An antibody approaching this site on a glutaredoxin from a Deltaproteobacteria bacterium faced an awkward chemical mixture. Arginines and aspartates lay among small hydrophobic side chains and glycines, across a helical surface and its neighbouring strands and loops. Covering the greasy parts meant also accommodating charges that would otherwise sit comfortably in water.

The target sequence: MARVTMYTTTVCPFCMQAKRLLRERGISYEEINVETDASLRDEMISRAAGRRTVPQIFIDDAHVGGYVELRALADRGGLAHLP

The starting antibody Fv: VH: EVQLVQSGAEVKKPGASVKVSCKASGYNVTLYHTYWVRQAPGQGLEWIGEIIPSEGYTNFNEKFKSRATLTVDTSTSTAYLELSSLRSEDTAVYYCAREKRFQYWGQGTLVTVSS VL: DIQMTQSPSSLSASVGDRVTITCKASQNIISFLAWFQQKPGKAPKGLIYSASNLNSGVPSRFSGSGSGTDFTLTISSLQPEDFATYYCQQFLRAPLTFGQGTKVEIK

Predicted starting complex, target first:
Amino acid sequence: MARVTMYTTTVCPFCMQAKRLLRERGISYEEINVETDASLRDEMISRAAGRRTVPQIFIDDAHVGGYVELRALADRGGLAHLP
Amino acid sequence: EVQLVQSGAEVKKPGASVKVSCKASGYNVTLYHTYWVRQAPGQGLEWIGEIIPSEGYTNFNEKFKSRATLTVDTSTSTAYLELSSLRSEDTAVYYCAREKRFQYWGQGTLVTVSS
Amino acid sequence: DIQMTQSPSSLSASVGDRVTITCKASQNIISFLAWFQQKPGKAPKGLIYSASNLNSGVPSRFSGSGSGTDFTLTISSLQPEDFATYYCQQFLRAPLTFGQGTKVEIK
């Protein structure tokens, strides 16, 4: 099971950048598209402490945030231990 | 070689504003987070916020959000922290850093707020 | 906010001693913890990222361990240049927060 979970929509530039960041590092992730599923969108909002925007990214169920937060985490060396 | 060089010490009165500069060299300042931290005399470190211009992104510690402004002048490769409505408890050394495993720091800028 | 608590606040040690500093997070931060060294009048210096990875140029006598909420910095054989204040910091989520610091003094 992937250690990274990303909530997305279909047309989402920041989602594309987040996926590219993970892919370039060989990090697998589970994508949950919330575009047409209100229950998945409510799940995302609940887990993301009320944030309604995409992407929302989780590592081992800990909330990271969106693309910019993921990029900051990568720059800090935080992703070095992920498969 | 990556370097961050900050502006000199400042003395301010309560209610004034201060603008600390942080000149970056050896890298593209628009592509990395610039991270701001302060340290009051004899105290620990406190995160103020961060900016990455290429993403149009700033984020602040809520404590400073109403008084702090982070900007970057790309033509001079210089990041700025502006802090308004200064109080005596804002007396601190202010550091800029580039967020790459926390390796690259400016030398610090002492801001003294006194009546 | 994620609070970071260091222990001890200060310690006295001799050259050659093994020194251990602990850091506890108020919530699970996985391994998103960094350790810093700061000498008087200087900027902090990043020692360790992601709980256990040494930054380039950091001597191998420094090591970090832990995950979740409990973390440890160890100096296996203290050297004269290691007398400094050490800070932990979580970087999982903003606001980034530091422990209060641990001052390591010469005995």

Numbering is sequential along each chain. All structures and binding effects here were predicted by computer, and none was measured. Each step was made on the running best and compared with it.

## Step 1: Heavy-chain Ile52→Val

When it came to heavy-chain Ile52→Val, predicted binding got worse. This CDR-H2 isoleucine had only grazed target Val68 and Arg71, and with valine the complex could not be placed reliably. Even a light touch may have depended on the extra carbon. Isoleucine stayed.

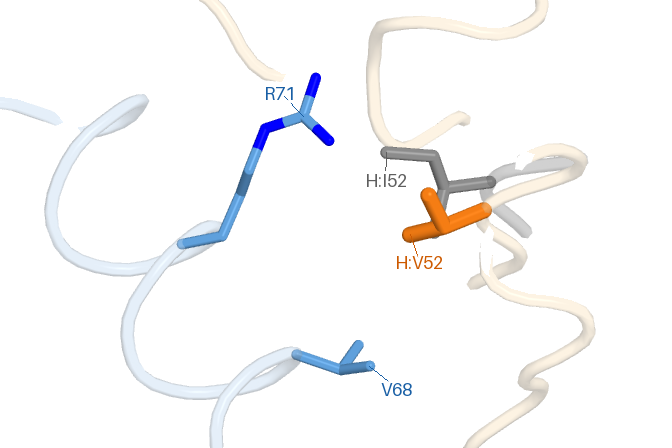
Heavy-chain Ile52→Val near target Val68 and Arg71, with the old side chain gray, the new one orange and target residues blue. Each close-up shows one of several predicted models, with close polar atoms joined by dashes; the text counts only contacts that most of the models share.

## Step 2: Heavy-chain Arg101→Phe

Heavy-chain Arg101→Phe probably improved binding, according to the prediction, and entered the running best. The CDR-H3 arginine had made a backbone-to-backbone hydrogen bond with target Asp75. Phenylalanine bonded to the Arg76 backbone instead and lay against Gly77, where the lack of a side chain plausibly left room for a flat ring. Heavy-chain His33 also picked up Asp75, while contacts with target Val68, Arg71 and His81 thinned.

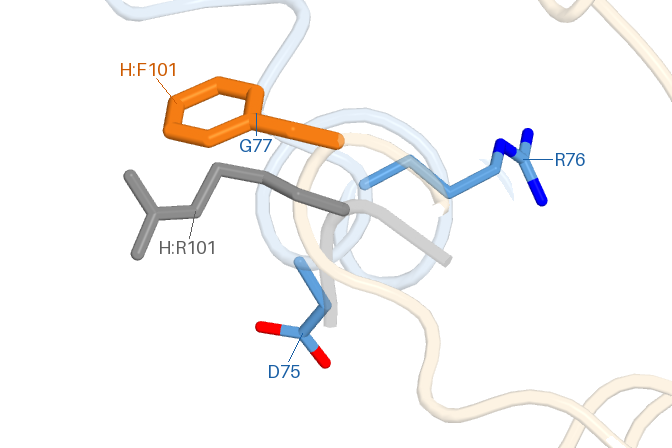
Heavy-chain Arg101→Phe with target Asp75, Arg76 and Gly77.

## Step 3: Heavy-chain Glu50→Ser and Tyr57→Gly

So, the heavy-chain Glu50→Ser and Tyr57→Gly variant versus the running best: it was predicted to bind far more weakly, and was dropped. In CDR-H2, Glu50 had formed a salt bridge with target Arg76, and Tyr57 had covered Val68. Removing both the charge and the ring left no dependable model of the complex. Either loss could have been responsible.

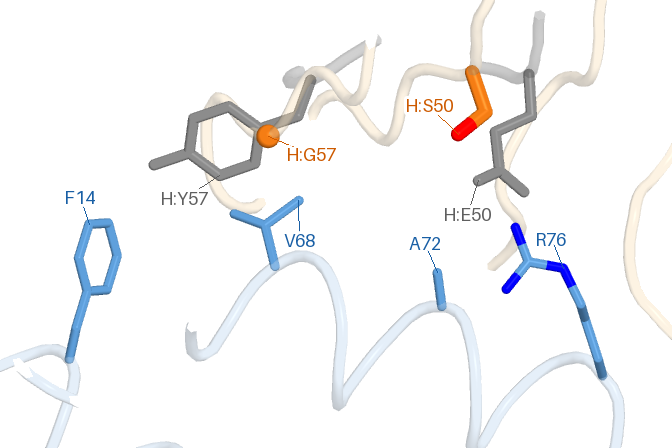
Heavy-chain Glu50→Ser and Tyr57→Gly with target Phe14, Val68, Ala72 and Arg76.

## Step 4: Light-chain Phe32→Glu

Per the model, light-chain Phe32→Glu probably left affinity about the same. The CDR-L1 ring had touched target Ile59, Leu73 and Gly78, and glutamate kept the latter two. Elsewhere, heavy-chain Phe101 lost its contacts and light-chain Arg93 approached the like-charged target Arg51. The contacts did not explain why this cost so little. Phenylalanine was retained.

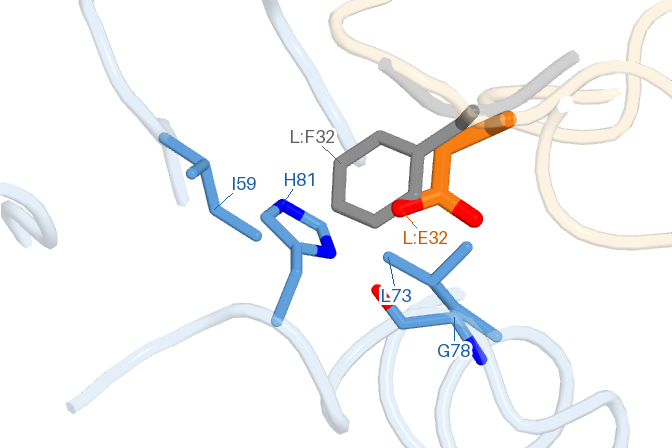
Light-chain Phe32→Glu with target Ile59, Leu73, Gly78 and His81.

## Step 5: Light-chain Asn28→Met

With light-chain Asn28→Met, computed binding stayed roughly where it was. Asparagine had skimmed target Asp60 and Ala62 from CDR-L1, and methionine skimmed only Ala62. A greasier side chain apparently found little to bury at this edge, and it was not kept.

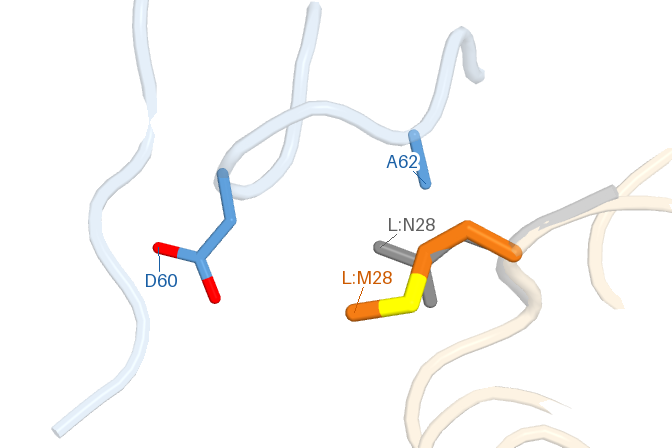
Light-chain Asn28→Met beside target Asp60 and Ala62.

## Step 6: Light-chain Ser31→Lys

Light-chain Ser31→Lys probably made little difference to predicted binding. Neither residue held a lasting contact with the target from this CDR-L1 position. Light-chain Tyr49 gained contacts with target Arg76 and Gly77 while heavy-chain Phe101 and Phe102 lost theirs there, perhaps an even trade. Serine remained.

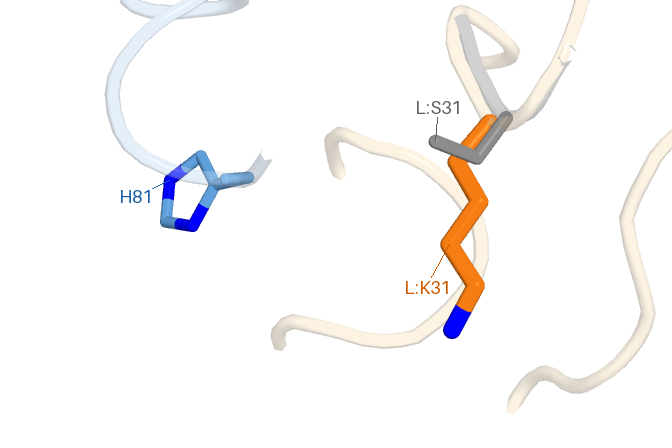
Light-chain Ser31→Lys near target His81.

## Step 7: Heavy-chain His33→Ile

The heavy-chain His33→Ile variant and the running best were predicted to bind about equally. Both side chains rested against target Ala72 and Asp75 from CDR-H1, but isoleucine gave up histidine's hydrogen bond to Asp75. Filling the space seemed to matter more than offering a polar ring. Histidine was left in place.

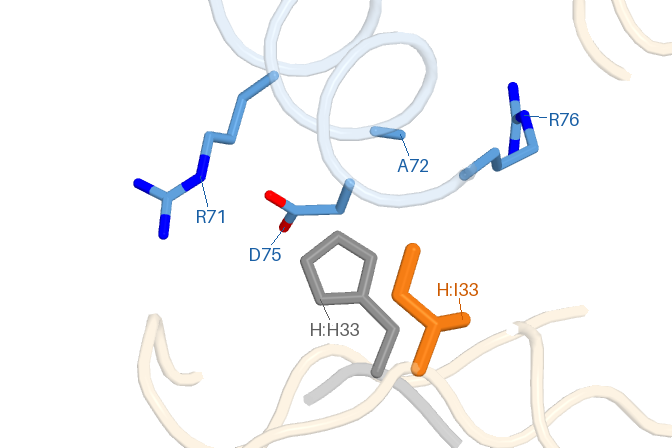
Heavy-chain His33→Ile with target Arg71, Ala72, Asp75 and Arg76.

## Step 8: Light-chain Leu92→Ala

Per the model, light-chain Leu92→Ala probably lowered affinity sharply, so it was discarded. This CDR-L3 leucine had lightly touched target Ala62, His63, Val64, Leu73 and Arg76, and the alanine variant gave no trustworthy bound arrangement. Leucine may have filled a shallow hollow between strand and helix that a methyl group could not.

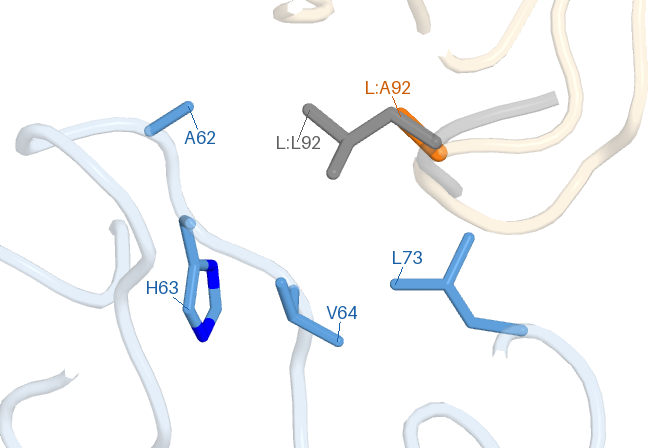
Light-chain Leu92→Ala with target Ala62, His63, Val64 and Leu73.

## Step 9: Heavy-chain Tyr32→Lys

When it came to heavy-chain Tyr32→Lys, predicted binding got much better, making this the running best. The CDR-H1 tyrosine had no persistent target contact, and lysine merely brushed Arg71, hardly an attractive partner. The gains appeared in CDR-H2: heavy-chain Ile52 settled against target Arg71 and Ala72, and heavy-chain Glu55 hydrogen-bonded to Tyr67. The benefit was likely indirect, perhaps because removing the ring let the loops seat more closely.

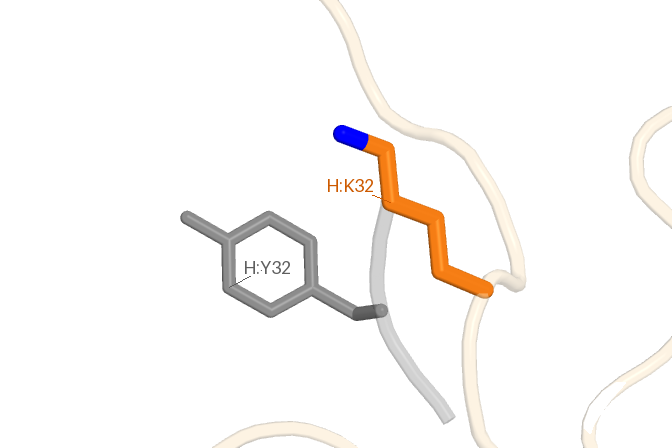
Heavy-chain Tyr32→Lys, with no target residue close enough to be drawn.

## Step 10: Heavy-chain Glu99→Lys

Heavy-chain Glu99→Lys probably impaired binding severely in the model, and was rejected. This CDR-H3 glutamate had formed a salt bridge with target Arg76 in the starting design, though by now it only grazed Asp75. Lysine made no stable target contact. So small a contact change did not account for the loss, but reversing a charge near Arg76 may have.

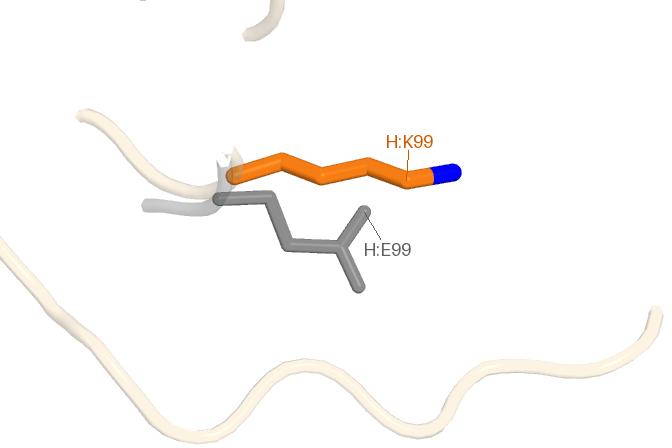
Heavy-chain Glu99→Lys, with no target residue near enough to appear.

## Step 11: Heavy-chain Leu31→Asp and light-chain Phe32→Tyr

Set against the running best, the variant with heavy-chain Leu31→Asp and light-chain Phe32→Tyr was predicted to bind more weakly. Aspartate came just within reach of target Arg71, where leucine had held no regular contact. Tyrosine kept target Leu73 and Gly78 and hydrogen-bonded to the Gly78 backbone, but lost phenylalanine's contacts with Ile59 and Leu82. The hydroxyl may have displaced the ring, although the pairing left the cause open. The pair was set aside.

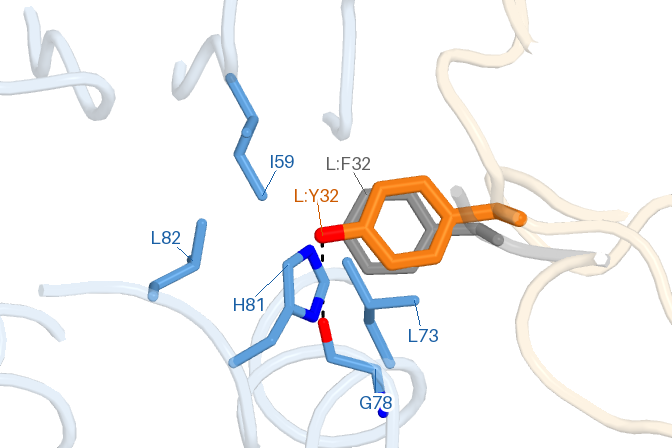
Light-chain Phe32→Tyr with target Ile59, Leu73, Gly78, His81 and Leu82.

## Step 12: Light-chain Asn55→Gln and Phe91→Tyr

Per the model, light-chain Asn55→Gln with Phe91→Tyr probably lowered affinity, and neither was kept. Position 55, in CDR-L2, stayed clear of the target with either residue. In CDR-L3, tyrosine preserved phenylalanine's contact and backbone hydrogen bond with target Arg76 but lost Leu73 and Gly78. A hydroxyl ill suited to that nonpolar patch was the likelier cause, though it was not tested alone.

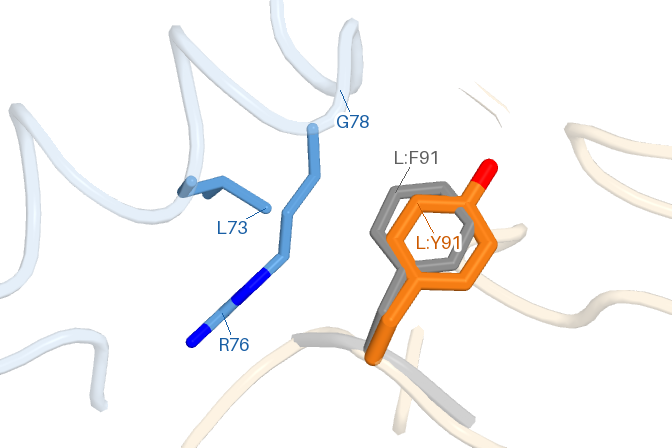
Light-chain Phe91→Tyr with target Leu73, Arg76 and Gly78.

## Step 13: Light-chain Leu96→Glu

With light-chain Leu96→Glu, predicted binding got much worse, and leucine stayed. The CDR-L3 leucine had lain against target Arg76. Glutamate formed a salt bridge with it, but light-chain Phe91 lost its backbone hydrogen bond to the same arginine. Arg76 already had heavy-chain Glu50 as a partner, so another acid may have cost more to strip of water than it repaid.

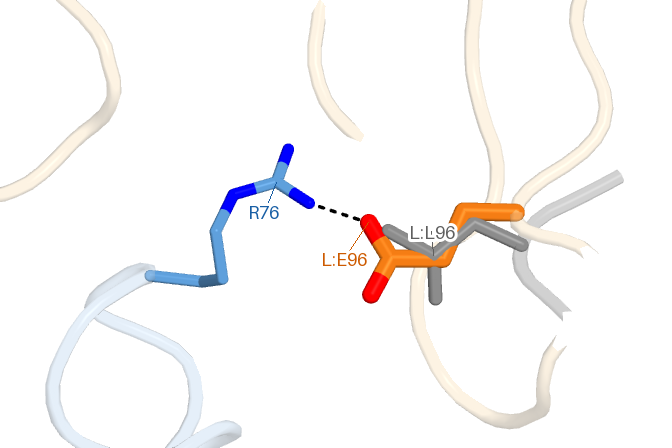
Light-chain Leu96→Glu beside target Arg76.

## Step 14: Heavy-chain Leu31→Asp and His33→Leu

Heavy-chain Leu31→Asp with His33→Leu probably improved binding, as modelled, and both joined the running best. Position 31 went from no sustained contact to a backbone hydrogen bond with target Arg71. Its new negative charge may also have offset heavy-chain Lys32, now close to that arginine. Leu33 covered target Ala72 and Asp75 as histidine had, and hydrogen-bonded to Asp75 through its backbone, while heavy-chain Tyr57 gained Ala72. Neither substitution was tested alone, so the credit belonged to the pair.

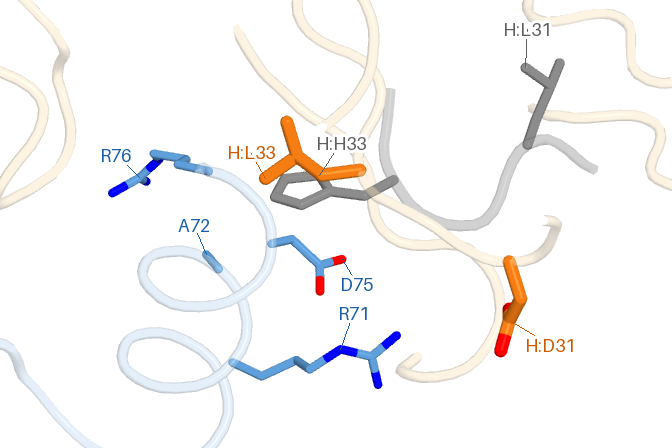
Heavy-chain Leu31→Asp and His33→Leu with target Arg71, Ala72, Asp75 and Arg76.

## Step 15: Heavy-chain Glu55→Asp

So, heavy-chain Glu55→Asp versus the running best: the variant was expected to bind more weakly, and was dropped. Aspartate kept the salt bridge to target Arg71 but lost glutamate's hydrogen bond to Tyr67 and its snug fit against both residues. Despite some gains elsewhere, backbone hydrogen bonds from heavy-chain Asp31, Leu33 and Lys100 also disappeared. The shorter acid may have shifted the antibody to maintain its charge pair.

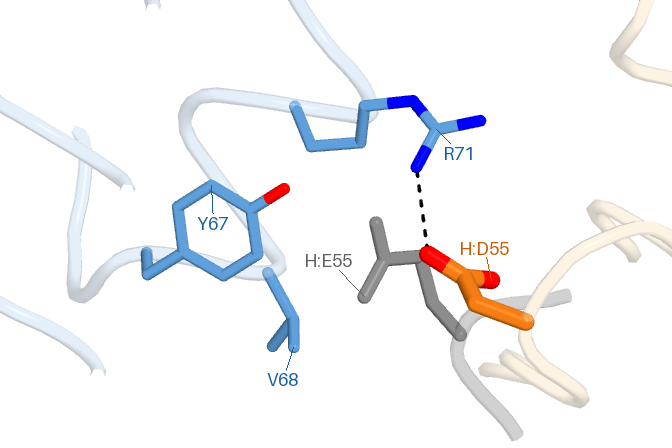
Heavy-chain Glu55→Asp with target Tyr67, Val68 and Arg71.

## Step 16: Heavy-chain Phe102→Trp

Per the model, heavy-chain Phe102→Trp probably reduced affinity, so phenylalanine remained. Both rings leaned on target Arg76. With tryptophan, light-chain Leu92 gained a hydrogen bond to Arg76, but heavy-chain Lys100 and Phe101 lost their backbone pairing with Asp75 and Arg76. The larger ring seemed to push CDR-H3 out of position.

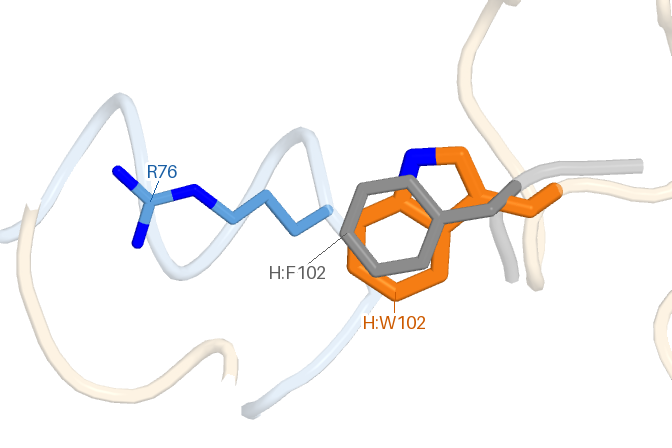
Heavy-chain Phe102→Trp beside target Arg76.

## Step 17: Heavy-chain Phe101→Leu and light-chain Ile30→Asn

When it came to heavy-chain Phe101→Leu with light-chain Ile30→Asn, predicted binding stayed about where it was. Leucine kept the backbone bond to target Arg76 and the Gly77 contact, but no longer reached Ala80 or His81. In CDR-L1, asparagine exchanged isoleucine's contacts with target Ile59 and Ala62 for hydrogen bonds to Arg3 and Asp60. Gains and losses may have cancelled, and neither change was adopted.

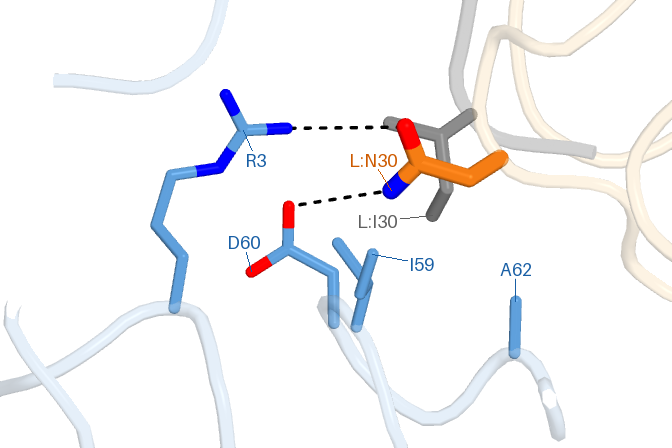
Light-chain Ile30→Asn with target Arg3, Ile59, Asp60 and Ala62.

## Step 18: Heavy-chain Asp31→Asn and light-chain Phe32→Lys

Heavy-chain Asp31→Asn with light-chain Phe32→Lys probably impaired binding in the prediction, and was not kept. Asparagine preserved the backbone hydrogen bond to target Arg71 but removed a negative charge beside it. Lysine stayed against target Gly78 and bonded to its backbone, yet gave up Ile59 and Leu73. Either the lost charge or the lost hydrophobic cover could have been to blame.

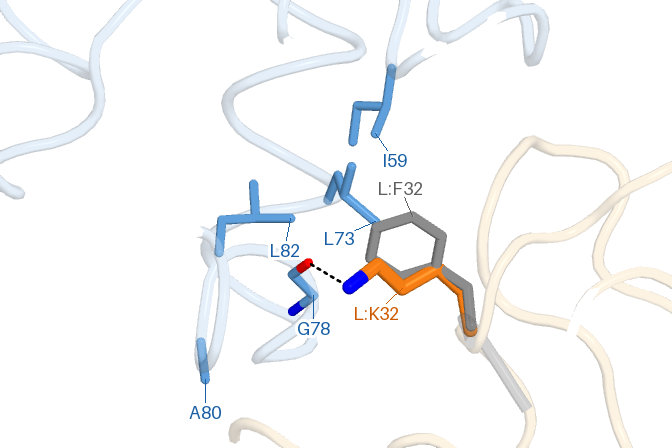
Light-chain Phe32→Lys with target Ile59, Leu73, Gly78, Ala80 and Leu82.

## What the predictions favored

The best design was the one from step 14, carrying heavy-chain Leu31→Asp, Tyr32→Lys, His33→Leu and Arg101→Phe with an unchanged light chain. It was predicted to bind far better than the start, with a confidently modelled interface.

Its sequence: VH: EVQLVQSGAEVKKPGASVKVSCKASGYNVTDKLTYWVRQAPGQGLEWIGEIIPSEGYTNFNEKFKSRATLTVDTSTSTAYLELSSLRSEDTAVYYCAREKFFQYWGQGTLVTVSS VL: DIQMTQSPSSLSASVGDRVTITCKASQNIISFLAWFQQKPGKAPKGLIYSASNLNSGVPSRFSGSGSGTDFTLTISSLQPEDFATYYCQQFLRAPLTFGQGTKVEIK

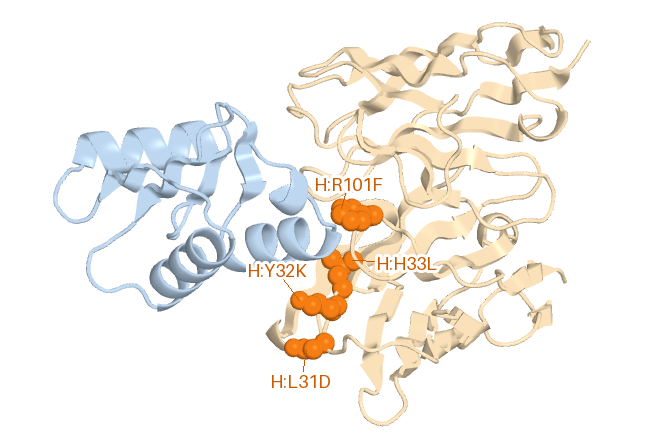
The whole final complex, with the target pale blue, the binder pale orange and side chains that differ from the start as orange spheres.

The predictions favored enclosing target Arg76 with one salt-bridge partner, heavy-chain Glu50, and nonpolar walls from heavy-chain Phe102 and light-chain Phe91 and Leu96. Backbone hydrogen bonds from heavy-chain Lys100 and Phe101 held the Asp75–Arg76 segment, with the Phe101 ring lying over Gly77.

Along the helix, they favored an acid long enough to reach both target Tyr67 and Arg71, as heavy-chain Glu55 did, with heavy-chain Ile52 and Tyr57 covering Val68 and Ala72 between them. In CDR-H1, lysine beat tyrosine at position 32, and Asp31 with Leu33 helped as a pair. Light-chain Leu92 appeared to need its bulk, whereas light-chain positions 28 and 31 tolerated the changes tried. Light-chain position 32 was less clear: glutamate was tolerated, and tyrosine and lysine lost ground only in paired tests.

The predictions argued against shortening heavy-chain Ile52, heavy-chain Glu55 or light-chain Leu92, and against stripping heavy-chain Glu50 and Tyr57 together. They also disfavored reversing the charge of heavy-chain Glu99, enlarging heavy-chain Phe102, or replacing the leucine beside target Arg76 with an acid, even one that made a salt bridge.